Engineer: The target is the uncharacterized protein AF_1994 from Archaeoglobus fulgidus: SVTVGHTTVYYTNVPDAKAEVLAGYLQEEFGFTSDTDILLSMSGNEYEVRIPSSYSSPSEVEESFKVYFALLASRVSEEVFFGSPVKLVLVTHQNDELFAVKNQYSFEKAGRVFVYFKGVDREQAFNLANYLESLVGENYDWDVIFEQSEGVYHVVPFVGINDASELTPEMENSYQSMATELEDVLGGDVVVHLVNFEGYEVAAFEG

The starting nanobody, numbered sequentially along its chain, is: QGQLVESGGGLVQPGGSLRLSCADAGSTFSGYYMAWYRQAPGKERELVARITSGDSTNYADFVKGRFTISRDNAKSTLYLQMNSLKPEDTAMYYCARVRYSGSSFGYDYWGQGTRVTVSA

The two are predicted to dock like this:
């Protein structure tokens, strides 16, 4: 096993160095203050990471946490395992499975702006991350999905509103301007989709 | 970057009022909710009130109309007006930036807290 802070990784069929990077990554991500045992294994080309929690049953896990956990799988894949397939499994303290996710996206960042991308070039994802960081600063936490479909770039920032009725004229103007500016940044047609933390779209803005 | 700094706590008699403040230097885009949580000794931290970037509010059942969350964007300040205080309201009160809820995990950025004591 390997320990960083309160995070101990027990591993099989995985190099020591990768287990140590995982331990450090999860310690920083979750900030565990109680000793926490992570199980790491590899089967075929897929890494499996089992992360314990205080939840007792699948129904206790909040929908917004499931959205977060799915995004985390993509970050772990890129930051720890160089883009390899990753399955994250949320478990009880008795190692009973509550739910699992696999990485769905590649990952880029600028500061704490995190861009989860599919079907676009990494350079474009990096350009998007830098653009967004220029708007909010290097210490602003922002998760953004970035995809291309049928010749259109879809930029999907997570936002702190519940539904469309909460949009202010200022928000509408700001995100409309963003959609327009992003067409120059990305070199094509853009739609910006605002989603809440449960993953539901609350508004869209065409560039 | 914003630093969350709570103030306004203190000692008050039952039935009294306090207004808690939270200085949040904020950002141009609101990618999170703001909230007040509290933690009494020996108990788990619990939500008191939450406000979205569009000023939609949500309150814990125990509030029962006694507390009001609000903010002043010009001052980058979050408030909790607490009226009709009861001894049960005695706790440390925390301001938080909230994105993803996870009762087992802390993904929110928290302030240092301000103490509220309600006693005769």
């Amino acid at each position: 096993s390997v320990t960083v802070g309160h995070t101990t990784v027990y591993y099989t069929n995985v190099p020591d160095a990768k287990a140590e990077v995982l331990a450090g990554y999860l310690q920083e991500e979750f900030g565990f203050t109680s000793d926490t045992d992570i199980l790491l294994s590899m089967s075929g080309n897929e890494y499996e990471v089992r992360i314990p929690s205080s939840y007792s049953s699948p129904s206790e896990v909040e929908e917004s946490f499931k959205v977060y956990f799915a995004l985390l799988a993509s970050r772990v894949s890129e930051e720890v395992f160089f883009g390899s397939p990753v399955k994250l499994v949320l478990v009880t303290h008795q190692n009973d499975e509550l739910f699992a996710v696999k990485n769905q996206y590649s990952f880029e960042k600028a500061g704490r702006v995190f861009v989860y991308f599919k079907g676009v070039d990494r350079e474009q994802a990096f350009n998007l991350a830098n653009y967004l960081e220029s708007l909010v600063g290097e210490n602003y936490d922002w998760d953004v999905i970035f995809e291309q479909s049928e010749g259109v770039y879809h930029v999907v920032p997570f936002v702190g509103i519940n539904d469309a009725s909460e949009l202010t004229p200022e928000m509408e103007n700001s995100y409309q301007s963003m959609a327009t500016e992003l067409e120059d940044v990305l070199g094509g047609d853009v739609v910006v989709h605002l989603v809440n933390f449960e993953g539901y779209e609350v508004a869209a803005f065409e560039g | 970057q914003g630093q969350l700094v709570e103030s306004g706590g203190g000692l008050v008699q039952p039935g009294g009022s306090l207004r808690l403040s939270c200085a949040d230097a904020g950002s141009t885009f609101s990618g999170y909710y703001m909230a007040w949580y509290r933690q009494a000794p020996g108990k788990e931290r619990e939500l008191v009130a939450r406000i979205t970037s569009g000023d939609s509010t949500n309150y814990a059942d125990f509030v029962k109309g006694r507390f009001t969350i609000s903010r002043d964007n010009a001052k980058s300040t979050l408030y909790l007006q607490m009226n009709s205080l009861k001894p049960e309201d005695t706790a440390m009160y925390y301001c938080a930036r909230v994105r993803y809820s996870g009762s087992s995990f802390g993904y929110d950025y928290w302030g240092q807290g301000t103490r509220v004591t309600v006693s005769a």

Analyst: Every structure and outcome here is a computed prediction, with no binding measured.

Engineer: The binder's Ser30 only grazes the target, while Gly31's backbone hydrogen-bonds to target Tyr140. Would S30A+G31S give me a better binder?

Analyst: A slightly better one is predicted, and it becomes the baseline. Ala30 makes backbone hydrogen bonds to target Tyr140 and Gly160 and touches Met171. Ser31 adds hydrogen bonds to target Tyr140 and Asp141's backbone and rests against Trp142. Together they may anchor CDR1 more firmly.

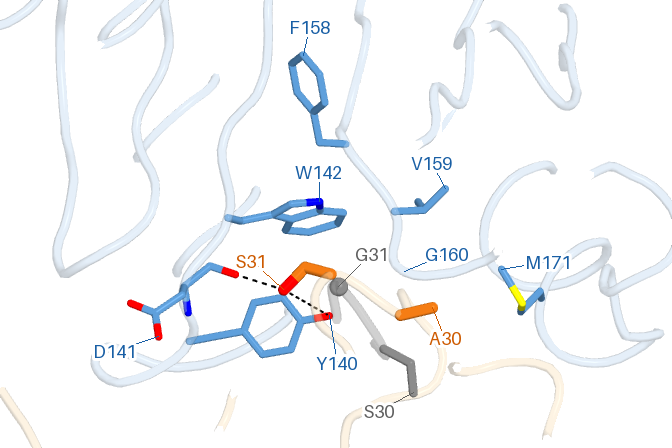
S30A+G31S beside target Tyr140, Asp141, Gly160 and Met171, with old side chains gray, new ones orange and target residues blue. In every panel, a dashed line is a polar contact in that particular model; only those that persist from model to model count as bonds in the text.

Engineer: Binder Ala30 has those contacts, and Ser101's backbone bonds to target Ser64. Does A30S+S101P strengthen binding?

Analyst: No, predicted binding is far weaker, so the baseline stays. No reliable bound arrangement emerges, leaving no contacts to explain why.

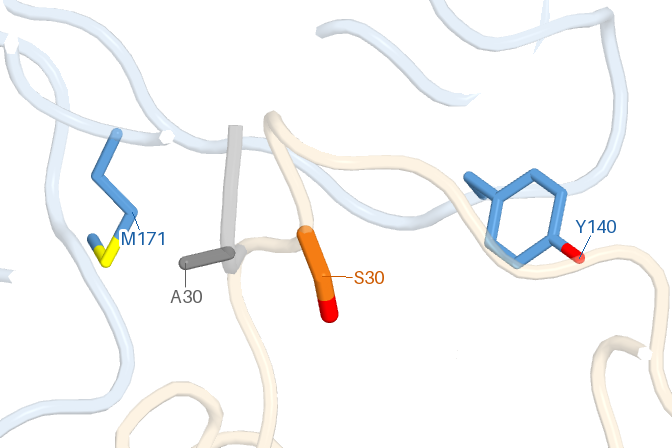
A30S beside target Tyr140 and Met171.

Engineer: Binder Ser104 skims target Ser54 and Tyr55. Does A30S+S101P+S104R hold on as well as the baseline?

Analyst: Probably less well, by prediction, so the baseline stands. Pro101 keeps the bond to target Ser64 and meets Phe197, while Arg104 forms a salt bridge with target Glu60. But Ser30 leaves target Met171, and binder Ser27 loses its bond to target Tyr140, which may outweigh those gains.

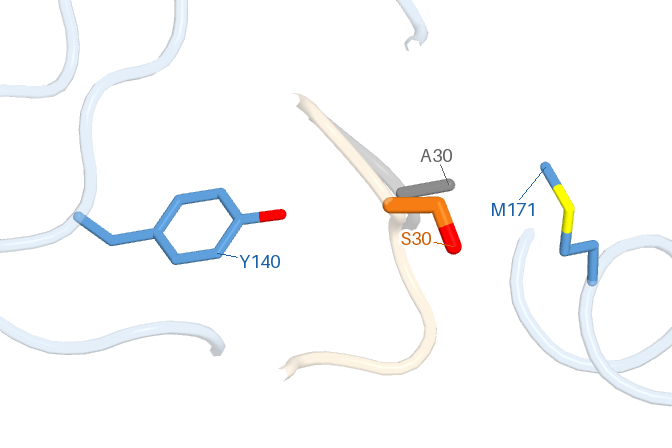
A30S with target Tyr140 and Met171.

Engineer: Next to Ala30, binder Phe29 nestles among target Leu135, Val136, Trp142, Ser174, Tyr175 and Met178. Could F29Y+A30S boost affinity?

Analyst: Yes, it is expected to, and both changes carry forward. Tyr29 occupies the same largely hydrophobic pocket and Ser30 keeps alanine's partners, so the contacts don't explain the gain.

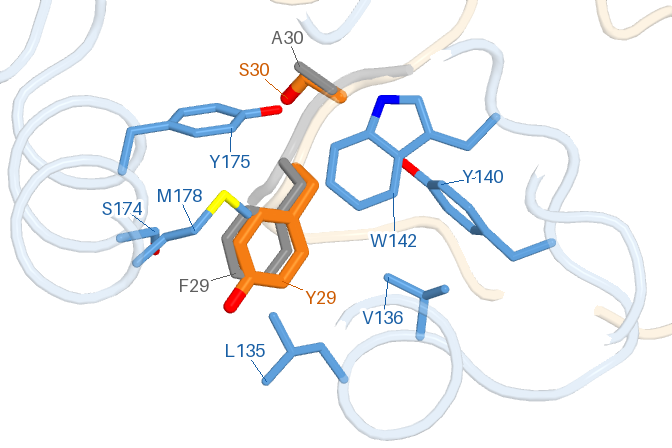
F29Y+A30S among target Leu135, Tyr140, Trp142 and Tyr175.

Engineer: Binder Ser27 lies against target Tyr140, and our Tyr29 fills that pocket. Is S27F+Y29F a gain or a loss?

Analyst: A predicted loss, so neither change is kept. Phe29 retains the pocket contacts and binder Arg97 gains a bond to target Asn139, but Phe27 finds no lasting partner. Losing the contact at 27 may be the cost, though this trial doesn't separate the changes.

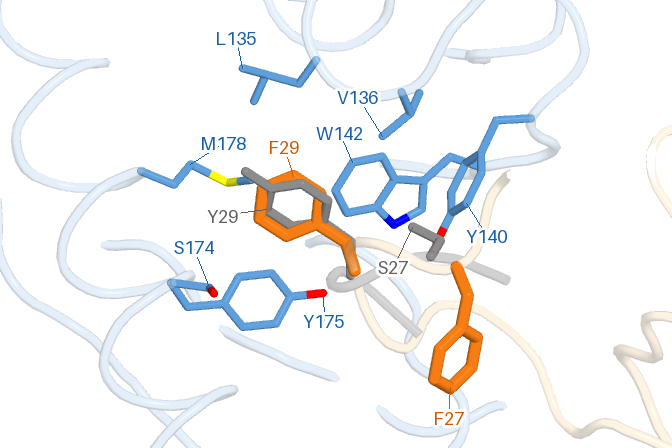
S27F+Y29F with target Tyr140, Trp142 and Tyr175.

Engineer: Between those same residues, binder Thr28 touches target Glu170. Would S27D+T28P+Y29F give me a better binder?

Analyst: Slightly better, as modelled, making a new baseline. Asp27 and Phe29's backbone hydrogen-bond to target Tyr140, and Pro28 leans against it. Binder Tyr32 also gains bonds to target Asp141. Proline's rigidity and aspartate's ability to accept hydrogen bonds may together settle the loop.

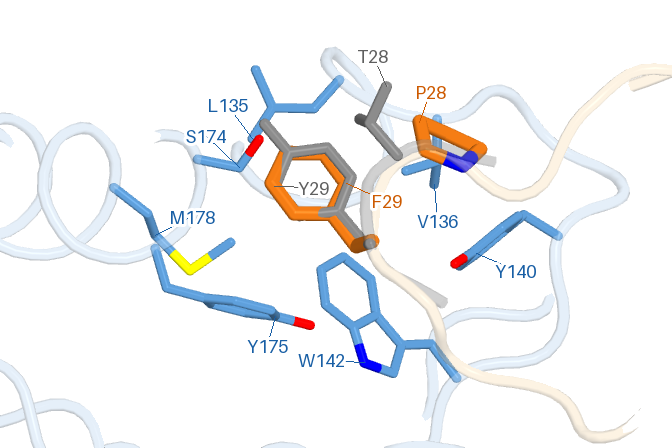
T28P+Y29F with target Val136, Tyr140 and Trp142.

Engineer: Our Asp27 and Pro28 now engage target Tyr140, while our Ser104 touches target Ser53 and bonds to Ser54's backbone. Does D27S+P28T+S104K strengthen binding?

Analyst: No, predicted binding is probably weaker, and the baseline stays. Lys104 contacts target Ser54 and Tyr55, but Thr28 shifts to target Glu170, and binder positions 27 and 29 stop bonding to target Tyr140. That looser grip may be responsible.

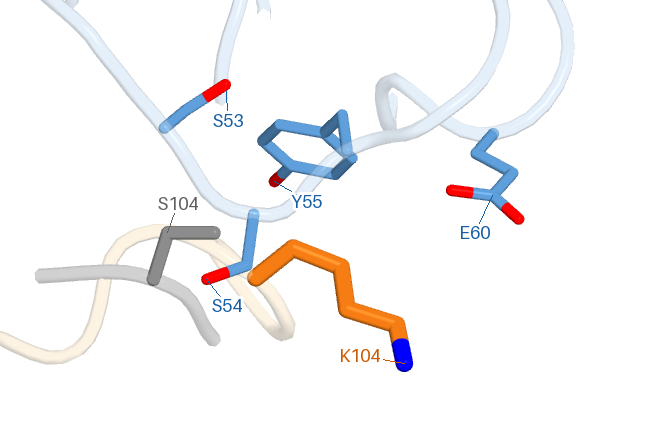
S104K beside target Ser53, Ser54, Tyr55 and Glu60.

Engineer: Binder Phe29 sits in its pocket and, like Asp27 and Pro28, contacts target Tyr140. Does D27S+P28T+F29W hold on as well?

Analyst: No, it is computed to hold less well and is dropped. Trp29 still occupies the pocket, but positions 28 and 29 lose target Tyr140, and binder Tyr32 loses target Asp141. Either the larger ring or the two reversions could unsettle the loop.

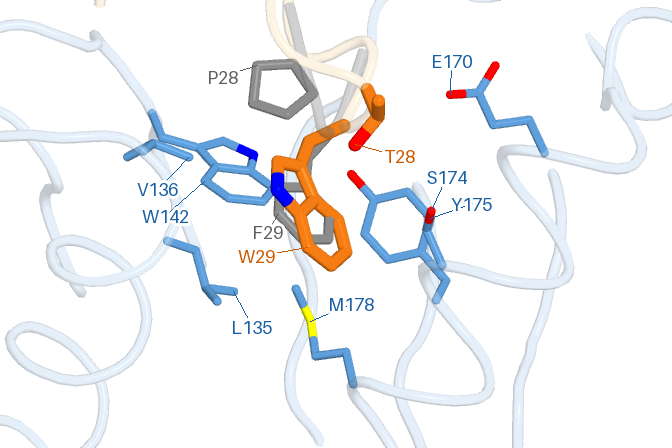
P28T+F29W with target Trp142, Glu170 and Tyr175.

Engineer: Binder Asp27 bonds to target Tyr140, and our Ser101 to target Ser64 and Phe65. Our Tyr107 rests on target Tyr68. Could D27S+S101A+Y107T boost affinity?

Analyst: No, affinity is expected to fall, so the baseline holds. Ala101, lacking a hydroxyl, keeps only one hydrogen bond, from its backbone to target Ser64, and Thr107 has no stable partner. Ser27 still bonds to target Tyr140, but binder Pro28 loses its contact there and Phe29 its bond. Either loop could account for the decline.

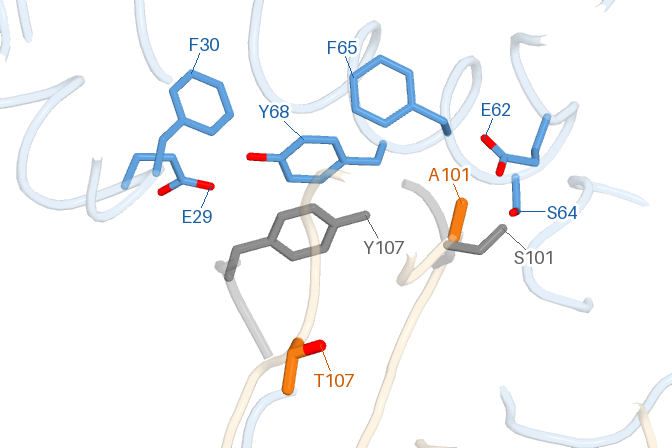
S101A+Y107T with target Glu62, Ser64, Phe65 and Tyr68.

Engineer: Binder Ser31 bonds to target Tyr140 and Asp141. Binder Tyr100 bonds to target Asp143 amid Val67, Tyr68, Phe158 and Phe197. Is S31L+Y100L a gain or a loss?

Analyst: A loss in the predictions, so it is set aside. Both leucines fit against the target, but the hydrogen bonds at both positions vanish. This suggests that hydrophobic contact alone falls short at one or both sites.

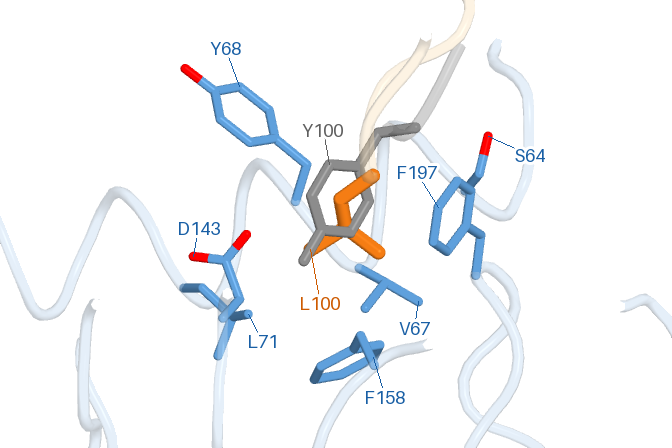
Y100L among target Val67, Tyr68, Asp143 and Phe197.

Engineer: Binder Asp27 and Pro28 still engage target Tyr140. Would D27S+P28I give me a better binder?

Analyst: No, a far worse one is predicted, and the baseline remains. The binder cannot be placed with confidence, so contacts offer no explanation.

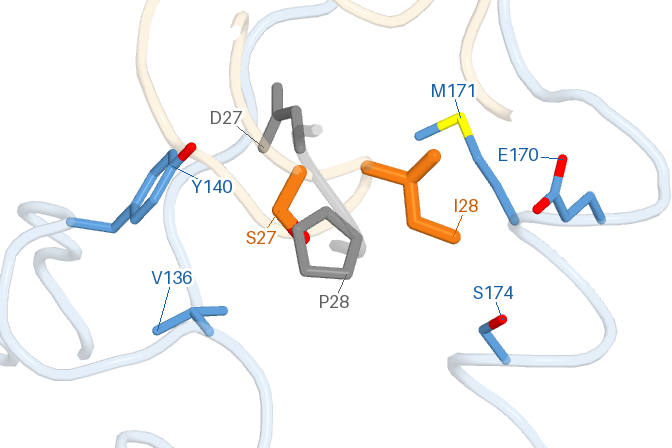
D27S+P28I with target Tyr140, Glu170 and Met171.

Engineer: Binder Val98 brushes target Phe197, our Ser101 bonds to target Ser64 and Phe65, and our Tyr107 meets target Tyr68. Does V98I+S101P+Y107T strengthen binding?

Analyst: Yes, predicted binding strengthens slightly, and all three carry forward. Ile98 remains peripheral, Thr107 lacks a steady partner, and Pro101 keeps the backbone bond to target Ser64 while reaching Phe197. Proline might stiffen CDR3 usefully in this setting, but it also appeared in losing variants, and the contacts don't clearly explain the gain.

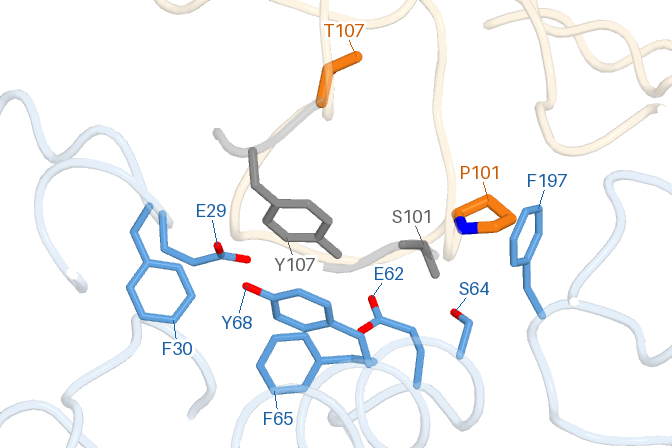
S101P+Y107T with target Ser64, Tyr68 and Phe197.

Engineer: Binder Ile98 grazes target Phe197, our Gly102 skims target Tyr55, Glu62 and Ser64, and our Gly106 has no regular contact. Does I98V+G102S+G106T hold on as well?

Analyst: Yes, and even better, as modelled, so it becomes the baseline. Ser102 hydrogen-bonds to target Tyr55 and lies against Phe65, while binder Ser103 gains bonds to target Glu62. Val98 and Thr106 make only glancing contact. Serine's new hydroxyl is a plausible contributor, though it isn't tested alone.

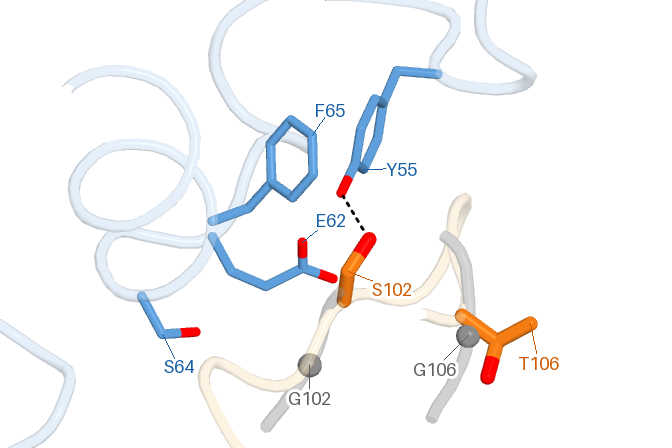
G102S+G106T with target Tyr55, Glu62 and Phe65.

Engineer: Binder Ser102, Ser103 and Ser104 bond to target Tyr55, Glu62 and Ser54, respectively. Could S102T+S103G+S104R boost affinity?

Analyst: No, predicted affinity drops, and the baseline stays. Arg104 forms a salt bridge with target Glu60, but the side-chain bonds from 102 and 103 disappear, and binder Phe105 loses target Phe32 and Ile51. The added charge pair apparently cannot compensate.

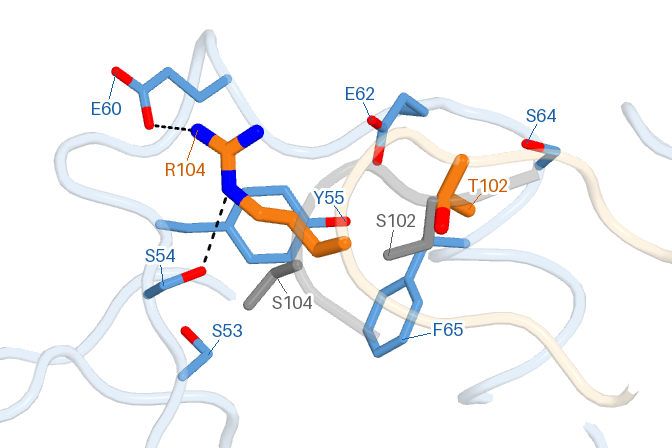
S102T+S104R with target Ser54, Tyr55, Glu60 and Glu62.

Engineer: Which design is best overall?

Analyst: The one carrying S27D+T28P+G31S+S101P+G102S+G106T+Y107T. It has a confidently modelled interface and is predicted to bind far better than the start: QGQLVESGGGLVQPGGSLRLSCADAGDPFSSYYMAWYRQAPGKERELVARITSGDSTNYADFVKGRFTISRDNAKSTLYLQMNSLKPEDTAMYYCARVRYPSSSFTTDYWGQGTRVTVSA

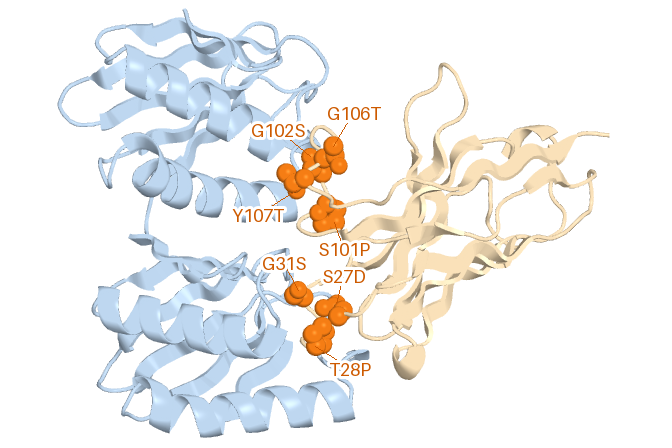
The whole final complex, with the target pale blue, the binder pale orange and side chains that differ from the start as orange spheres.

Engineer: What does this target want from a binder?

Analyst: The predictions favor aromatic anchors surrounded by small hydrogen-bonding residues. In CDR1, that means phenylalanine or tyrosine at 29 for the hydrophobic pocket, with Asp27, Pro28 and Ser31 gathered around target Tyr140.

In CDR3, they favor Tyr100, which combines ring packing with a bond to target Asp143, and serines at 102 to 104. Binder Phe105 sits among target Phe30, Phe32, Ile51, Phe65 and Leu90. Binder Arg99 pairs with target Asp143, and CDR2's Thr52 and Ser56 bond to target Glu166, though these four binder residues are never varied.

The predictions disfavor variants with bulky hydrophobic residues at 27 or 28, tryptophan at 29, leucines at 31 and 100, or long positive side chains at 104. Every change comes with others, so these preferences apply most safely to the combinations tried.